The target is a bacterial DapH/DapD/GlmU-related protein.

Target sequence: NFIKIGKRSNIQDLSTVHVWHREFDKKGKLRDAGFPTIIGDDVTIGHNCVIHACVIKNRVLIGMNAVIMDNALIEEDSIVGAGSVVTKGKKFPPRSLILGNPAKFVRELNDEEVSFLKQSALNYVDFKNEFLKDL

Starting minibinder sequence: SNDDDSDDIELLLKLGGQLFVDDDVLYIRVKTKKLLEQMLPQMESLAKQGKRVIVKVENKGDDVSDIPPPPGVRVSN

Predicted structure:
């Protein structure tokens, strides 16, 4: 399985990203197809997160110390609060504020919050440019 | 996309550094020269797959000038 990370996305330090690997039996027959990790455009993944075999769509902010487990789906323009645990298979619609352990939908994001997500990704571009100045 | 990418990216992220992605360019900040040296094979593998890899070592006390960067990989402090 694969990891895909979209444009202008960043993963802060101490975070891990894993896939559910394919497994074959002793005869070489596929026993478990696994699951990829797909991270969209303009995504910020905070410090010390665990991102495991899930789909995170565009303009999502994953707060520090959050865990996103297998087969979870976080749709566009959403925030997962710091320290939250999104359990296996959970699906959240676009514009969700997602908090807790186990994480739950709390409310819809307002327009200002969605605009902040877009601006957060643009701040990554400024960091990249500072990175390039030192080369 | 390619299954081979997952092993290289997973191993790069194990260094605990920051990863920023823009198109085919991977910007990686790692803590130390030792960690950079451990990951050079994976960075070279990603470069052979068409990625551009730009890596900085955060520890300013580490001298990276003696590391020959693989093709497609740039290294700095």
């Amino acid at each position: 399985n694969f990891i895909k990370i979209g444009k202008r996305s960043n993963i802060q330090d101490l975070s891990t990203v894993h896939v559910w690997h394919r497994e074959f039996d002793k005869k070489g027959k596929l026993r478990d197809a696994g699951f990829p990790t797909i991270i969209g455009d303009d995504v910020t993944i905070g410090h010390n997160c665990v991102i495991h075999a899930c789909v995170i769509k565009n303009r999502v902010l994953i707060g520090m110390n959050a865990v996103i487990m297998d087969n979870a789906l976080i749709e566009e323009d959403s925030i997962v609060g710091a320290g939250s645990v999104v359990t296996k298979g959970k699906k959240f619609p676009p514009r969700s504020l997602i908090l807790g352990n186990p994480a739950k939908f709390v409310r819809e994001l307002n327009d200002e919050e969605v605009s902040f997500l877009k601006q957060s990704a643009l701040n990554y571009v400024d960091f990249k440019n500072e990175f390039l100045k030192d080369l | 996309s390619n299954d081979d990418d997952s092993d290289d990216i997973e191993l790069l992220l194990k260094l605990g550094g920051q990863l920023f992605v823009d198109d085919d360019v991977l910007y990686i900040r790692v803590k130390t020269k030792k960690l950079l040296e451990q990951m050079l094979p994976q960075m070279e593998s990603l470069a052979k797959q068409g990625k551009r890899v730009i890596v900085k070592v955060e520890n300013k006390g580490d001298d990276v000038s003696d590391i020959p960067p693989p093709p497609g990989v740039r290294v700095s402090n």

All structures and binding outcomes here are computer predictions, not measurements.

Choose one label for Asn2→Glu with Val25→Leu in the starting binder: beneficial, detrimental or neutral?

Prediction: Neutral. In the binder's first helix, Glu2 rests against target Phe2, which asparagine only grazed, while Leu25 in the second strand brushes target Lys128. Salt bridges to target Lys7 and Asp134 disappear, perhaps offsetting these additions. The starting binder remains the working design.

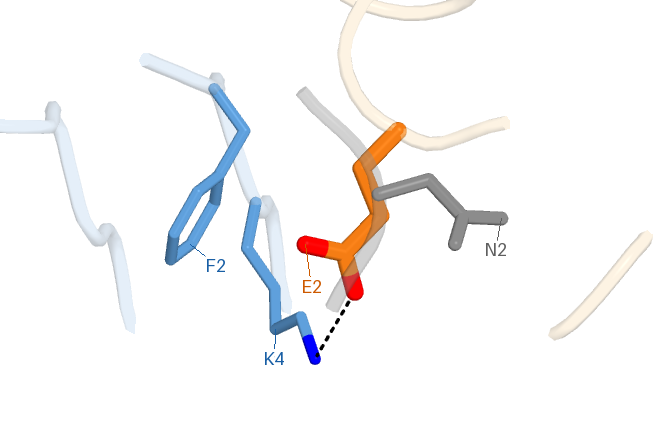
Asn2→Glu near target Phe2 and Lys4, with the old side chain gray, the new one orange and target residues blue. The close-ups each come from a single predicted structure, whose polar contacts are dashed; some don't hold up in repeat predictions, and the text doesn't count them.

How would you characterise binding after Gln18→Ser, Val25→Leu and Tyr27→Leu?

Prediction: Improved. Ser18, in the binder's first strand, stays against target Gln12 and Asp13 without glutamine's hydrogen bond. In the second strand, Leu27 keeps target Lys128 and Phe131 but releases Leu132, and Leu25 grazes target Lys128. Smaller side chains appear sufficient at 18 and 27, though the contacts do not explain the gain. This becomes the working design.

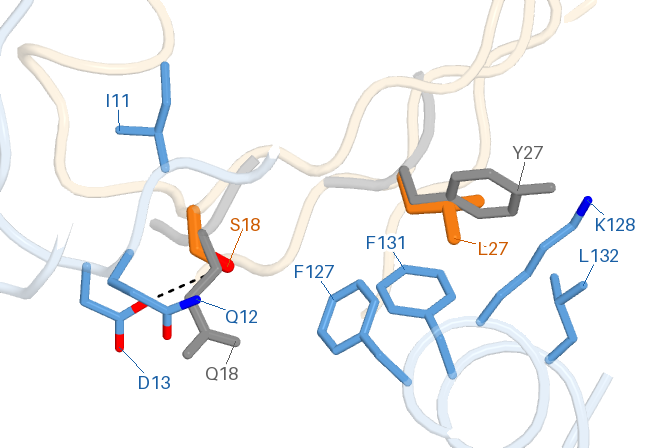
Gln18→Ser and Tyr27→Leu with target Gln12, Asp13, Lys128 and Phe131.

Which tag fits Asn2→Glu, Leu13→Tyr, Lys14→Arg and Leu25→Tyr against the working design: better, worse or tie?

Prediction: Worse. No reliable bound structure emerges, and the variant is dropped. The first helix's Leu13 lay against target Ile11 and Val17, whereas the other replaced residues touched only lightly. Tyrosine may be too bulky for that aliphatic patch.

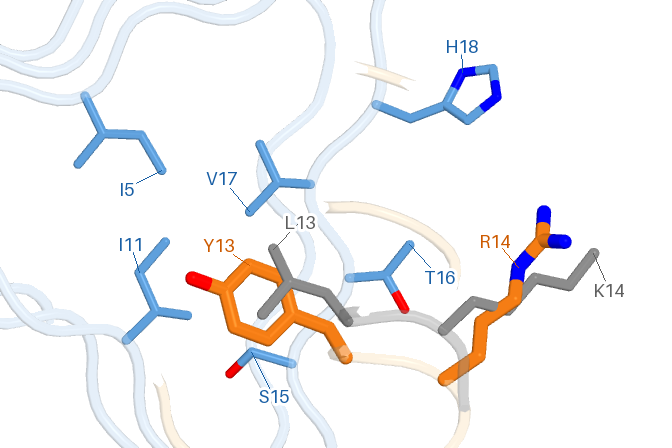
Leu13→Tyr and Lys14→Arg with target Ile11, Thr16 and Val17.

Is Leu19→Tyr with Leu27→Val deleterious, advantageous or neutral?

Prediction: Strongly deleterious. The binder cannot be placed with confidence. Its Leu19 made a backbone hydrogen bond with target Ile11, and its Leu27 met target Lys128 and Phe131. A large ring might disturb the strand pairing, or valine might fall short of the target helix. Neither is kept.

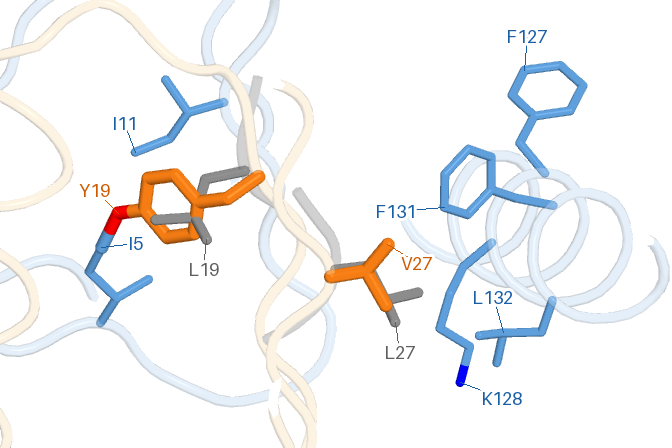
Leu19→Tyr and Leu27→Val with target Ile11, Lys128 and Phe131.

Is the Gln49→Asn, Ile54→Val variant a gain, a loss or neutral for binding?

Prediction: Gain. In the third strand, Ile54 met only target Phe131, while Val54 also reaches target Leu132 and Leu135. The smaller side chain may let this hydrophobic surface settle closer. Binder position 49, in the second helix, has no lasting contact either way. Elsewhere, target Ile3 gains a hydrogen bond from binder Ser6 and loses touch with binder Ile9. Both substitutions carry forward.

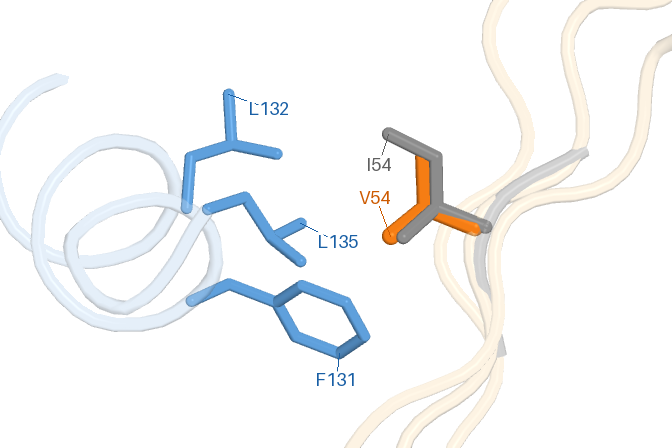
Ile54→Val with target Phe131, Leu132 and Leu135.

Which label suits Val21→Glu, Leu25→Ile, Lys31→Met and Arg74→Glu: beneficial, detrimental or neutral?

Prediction: Severely detrimental. The variant has no trustworthy pose and is discarded. Binder Val21 lay against target Ile5 while its backbone paired with target Arg8 and Ser9. Burying a charge there is a plausible cost, although the binder's Leu25 and Arg74 also had partners, target Lys128 and Leu135.

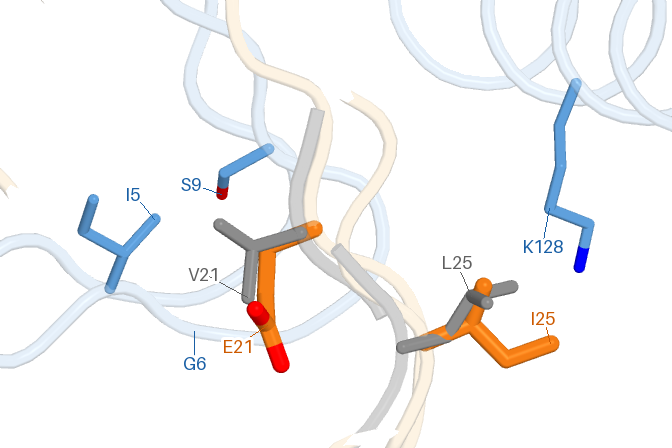
Val21→Glu and Leu25→Ile with target Ile5, Ser9 and Lys128.

What happens to binding with Leu13→Ala, Ser18→Thr and Phe20→Gln?

Prediction: Greatly impaired. The new contacts are uncertain. Binder Phe20 spanned target Arg8, Asn10, Tyr124 and Phe127, and glutamine offers no comparable aromatic face. Ala13 also removes hydrophobic bulk, while Thr18 adds a branch where serine met target Gln12 and Asp13. Any could contribute, and none is kept.

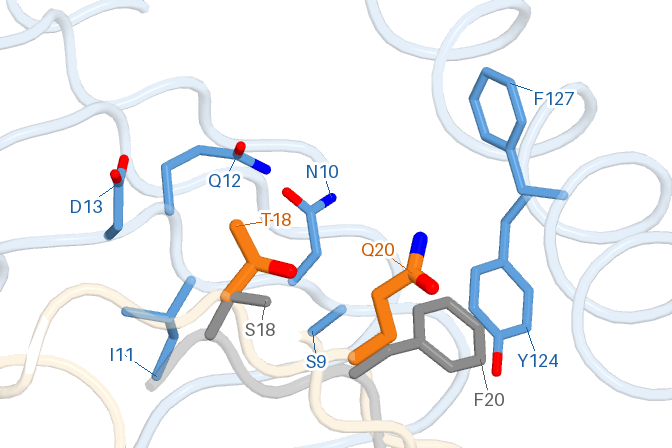
Phe20→Gln and Ser18→Thr with target Gln12, Asp13, Tyr124 and Phe127.

Would you tag Asp22→Glu with Leu27→Lys as better, worse or a tie?

Prediction: Far worse. No dependable pose results. Binder Asp22 formed a salt bridge with target Lys128, and binder Leu27 leaned on target Phe131. The longer acid may misalign the bridge, while lysine brings positive charge to a hydrophobic site near the target's own lysine. The working design stands.

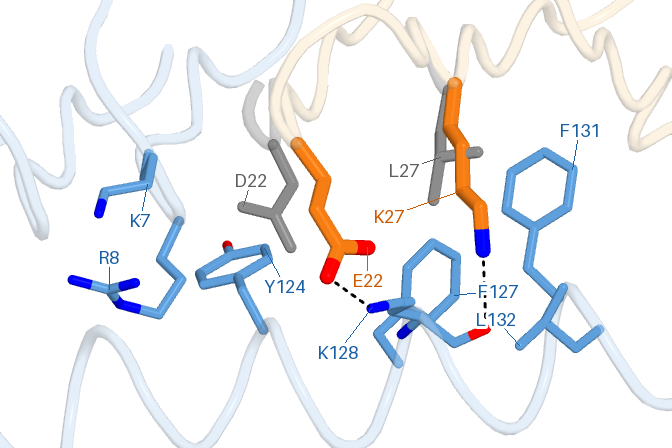
Leu27→Lys and Asp22→Glu with target Lys128 and Phe131.

Are Asp3→Trp, Gly17→Thr and Asp23→Gln together deleterious, advantageous or neutral?

Prediction: Deleterious. The old residues made only glancing contacts. Now the first helix's Trp3 meets target Ile5, and in the binder's loops Gln23 rests on target Lys7 and Thr17 skims target Gln12 to Leu14. The first helix gains other contacts but loses Ser6's hydrogen bond, and binder Arg29 leaves target Phe131. Added contacts need not mean a better fit, and the variant is dropped.

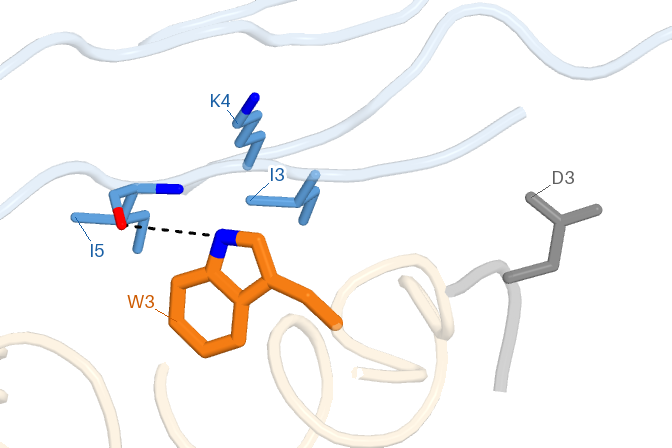
Asp3→Trp with target Ile3, Lys4 and Ile5, the old binder overlaid on the new pose.

Gain, loss or neutral: which describes Leu19→Met, Phe20→Ile, Asp22→Asn and Lys56→Ile?

Prediction: A large loss. The binder's placement becomes unreliable. It gives up the ring at 20 and the charges that paired its Asp22 with target Lys128 and its Lys56 with target Asp134. These likely costs cannot be separated from that of Met19, and nothing carries forward.

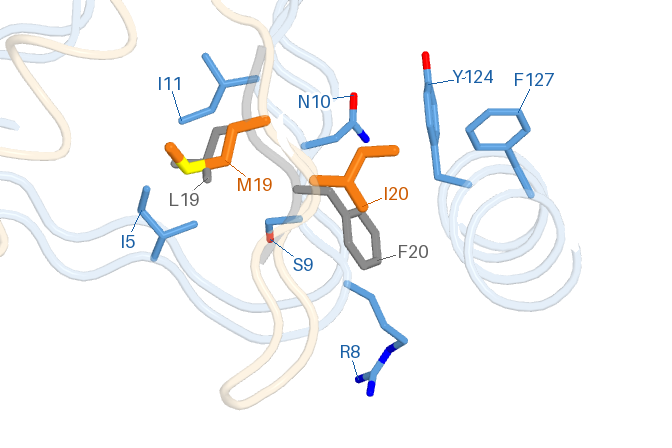
Phe20→Ile and Leu19→Met with target Asn10, Ile11, Tyr124 and Phe127.

Choose a label for Asp4→Glu with Leu11→Glu: beneficial, detrimental or neutral?

Prediction: Beneficial. Neither first-helix position holds a target contact before or after, so the interface offers no explanation. Glutamate favors helices more than aspartate does and suits solvent better than leucine, which might help the binder's fold. Both enter the working design.

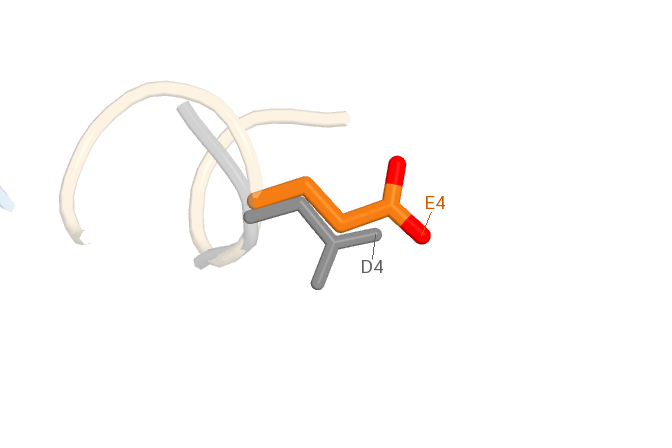
Asp4→Glu, with no target residue near enough to draw.

How would you characterise binding after Leu35→Asp and Leu36→Ala?

Prediction: Impaired. Both second-helix positions stay off the interface, yet binder Ser18 loses target Asp13, and target Phe131 loses its contact with binder Arg29 and its hydrogen bond from binder Lys56. Removing the leucines may unsettle the supporting fold, and the variant is set aside.

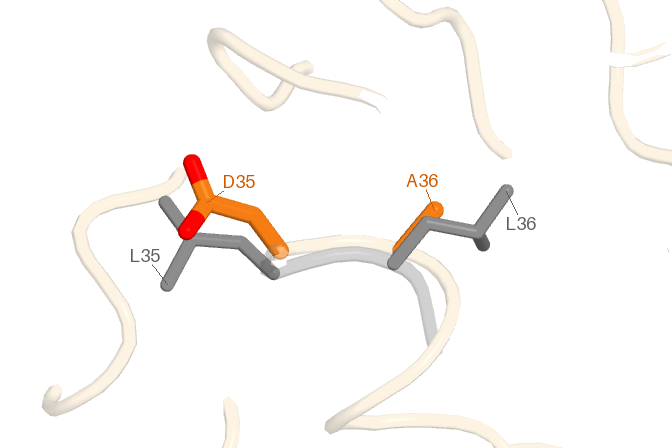
Leu35→Asp and Leu36→Ala, with no target residue in drawing range.

Which tag fits Ile28→Val with Arg29→Gly: better, worse or tie?

Prediction: Tie. In the second strand, position 28 grazes target Phe131 either way, while glycine gives up Arg29's contacts with target Phe127 and Phe131. Those contacts appear dispensable here. The working design is unchanged.

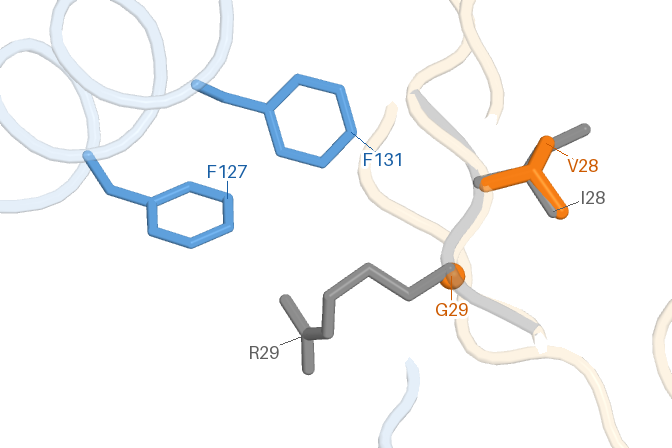
Arg29→Gly and Ile28→Val with target Phe127 and Phe131.

Is Gly17→Arg with Leu19→Tyr deleterious, advantageous or neutral?

Prediction: Strongly deleterious. Arg17 gains a salt bridge to target Asp13 where glycine had no stable contact, but the binder shifts. Tyr19 lies against target Ser9, Asn10, Tyr124 and Phe127, and the backbone bond to target Ile11 passes from binder position 19 to Ser18. This suggests a slipped strand pairing, and the variant is discarded.

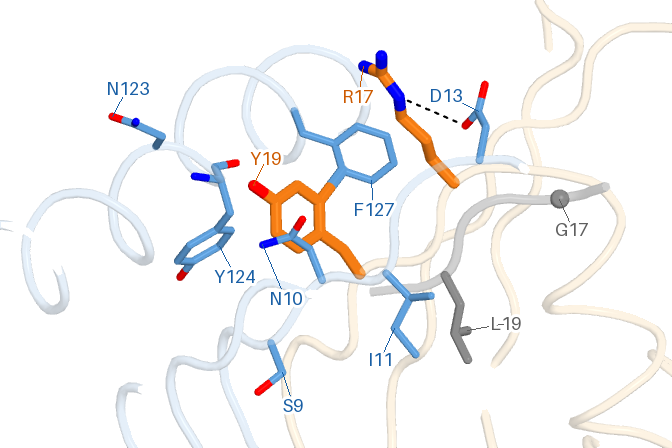
Leu19→Tyr and Gly17→Arg with target Ile11, Asp13, Tyr124 and Phe127, the old binder overlaid on the new pose.

Is the Asn2→Glu, Leu26→Met, Gln38→Arg variant a gain, a loss or neutral?

Prediction: Loss. Glu2 picks up a contact with target Phe2, while binder positions 26, in the second strand, and 38, in the second helix, remain uninvolved. The contacts leave the decline unexplained, and none of these substitutions is kept.

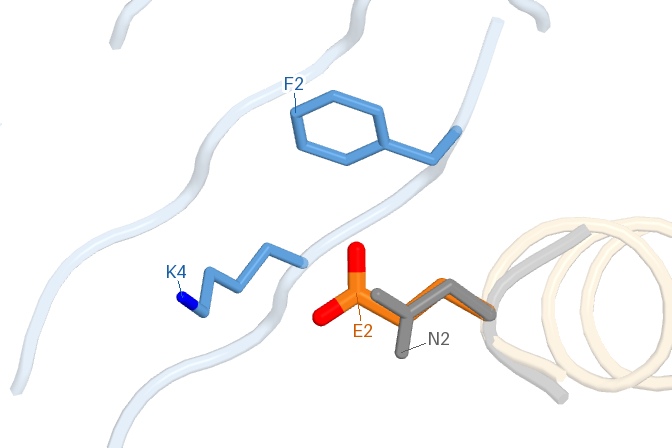
Asn2→Glu with target Phe2 and Lys4.

Which label suits Gly17→Ala with Arg74→Ile: beneficial, detrimental or neutral?

Prediction: Beneficial. Neither old residue held a target contact in the working design. Ile74, in the fourth strand, now sits against target Leu135, plausibly extending the hydrophobic interface, and the loop's Ala17 brushes target Asp13. Either could help, and both carry forward.

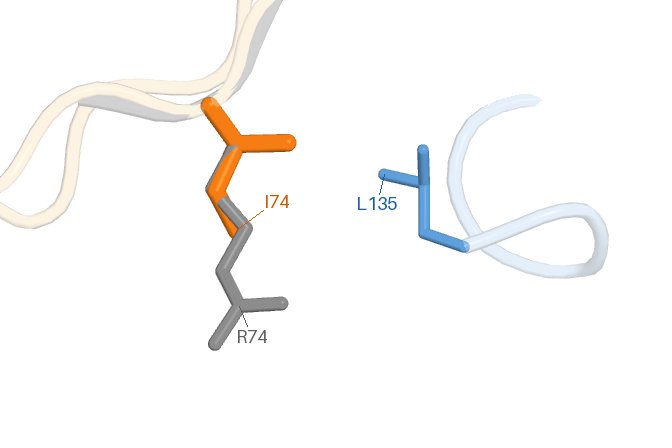
Arg74→Ile with target Leu135.

What happens to binding with Ser6→Leu, Glu10→Leu, Phe20→Tyr and Asp22→Trp?

Prediction: Greatly impaired. The leucines still touch the target but forfeit hydrogen bonds to its Ile3 backbone and His18. Trp22 covers target Arg8, Tyr124, Val125 and Lys128 at the expense of the salt bridge, while Tyr20 adds a hydrogen bond to target Gln12. The new contacts seem a poor exchange for the polar ones lost, and the variant is dropped.

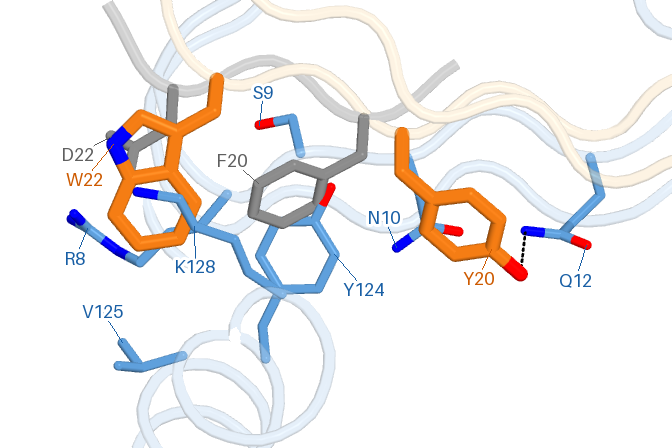
Phe20→Tyr and Asp22→Trp with target Arg8, Gln12, Tyr124 and Lys128.

Would you tag Ala17→Pro, Ile28→Phe, Glu58→Leu and Pro68→Lys as better, worse or a tie?

Prediction: Better. Pro17 skims target Ile11 through Leu14, where alanine brushed only Asp13, and binder Gly16 gains a backbone hydrogen bond with target Leu14. Proline may hold the loop in a shape that extends the pairing. Binder Phe28 and loop residues Leu58 and Lys68 make no lasting target contact but could act through the fold. All are kept.

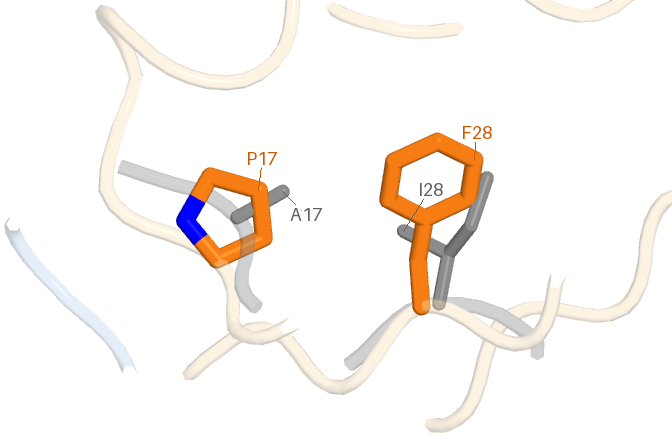
Ala17→Pro and Ile28→Phe, with no target residue close enough to show.

This variant is the best overall, predicted to bind far better than the starting binder and with a confidently modelled interface.

Final sequence: SNDEDSDDIEELLKLGPSLFVDDDLLLFRVKTKKLLEQMLPQMESLAKNGKRVVVKVLNKGDDVSDIKPPPGVIVSN

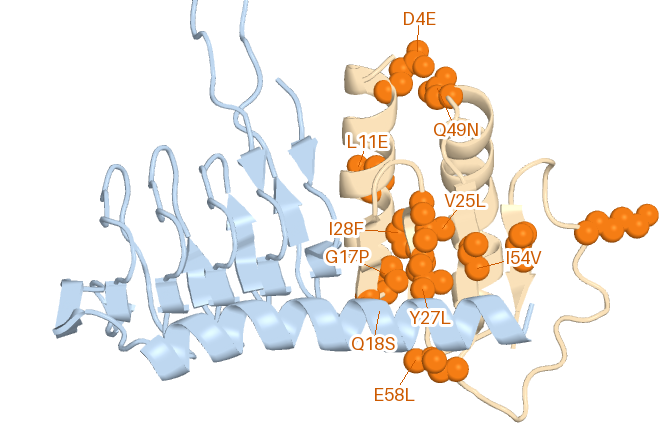
The final complex, with the target pale blue, the binder pale orange and side chains that differ from the start as orange spheres.

The predictions favor a binder whose backbone pairs with target Arg8, Ser9, Ile11 and Leu14, here through binder Val21, Leu19 and Gly16. Along this stretch, the best design has proline at 17, a small polar residue at 18, aliphatic residues at 19 and 21, phenylalanine at 20 against target Tyr124, and aspartate at 22 for target Lys128.

On either side, they favor aliphatic residues at binder positions 27, 54 and 74 for the patch around target Phe131 and Leu135, and a first helix offering hydrogen bonds from Ser6 and Glu10 and hydrophobic contact from Leu13. They disfavor variants that put tyrosine at 19, charge at 21 or 27, or replace the binder's Leu13, Phe20 or Asp22. Because substitutions come in groups, each single-position preference remains an inference.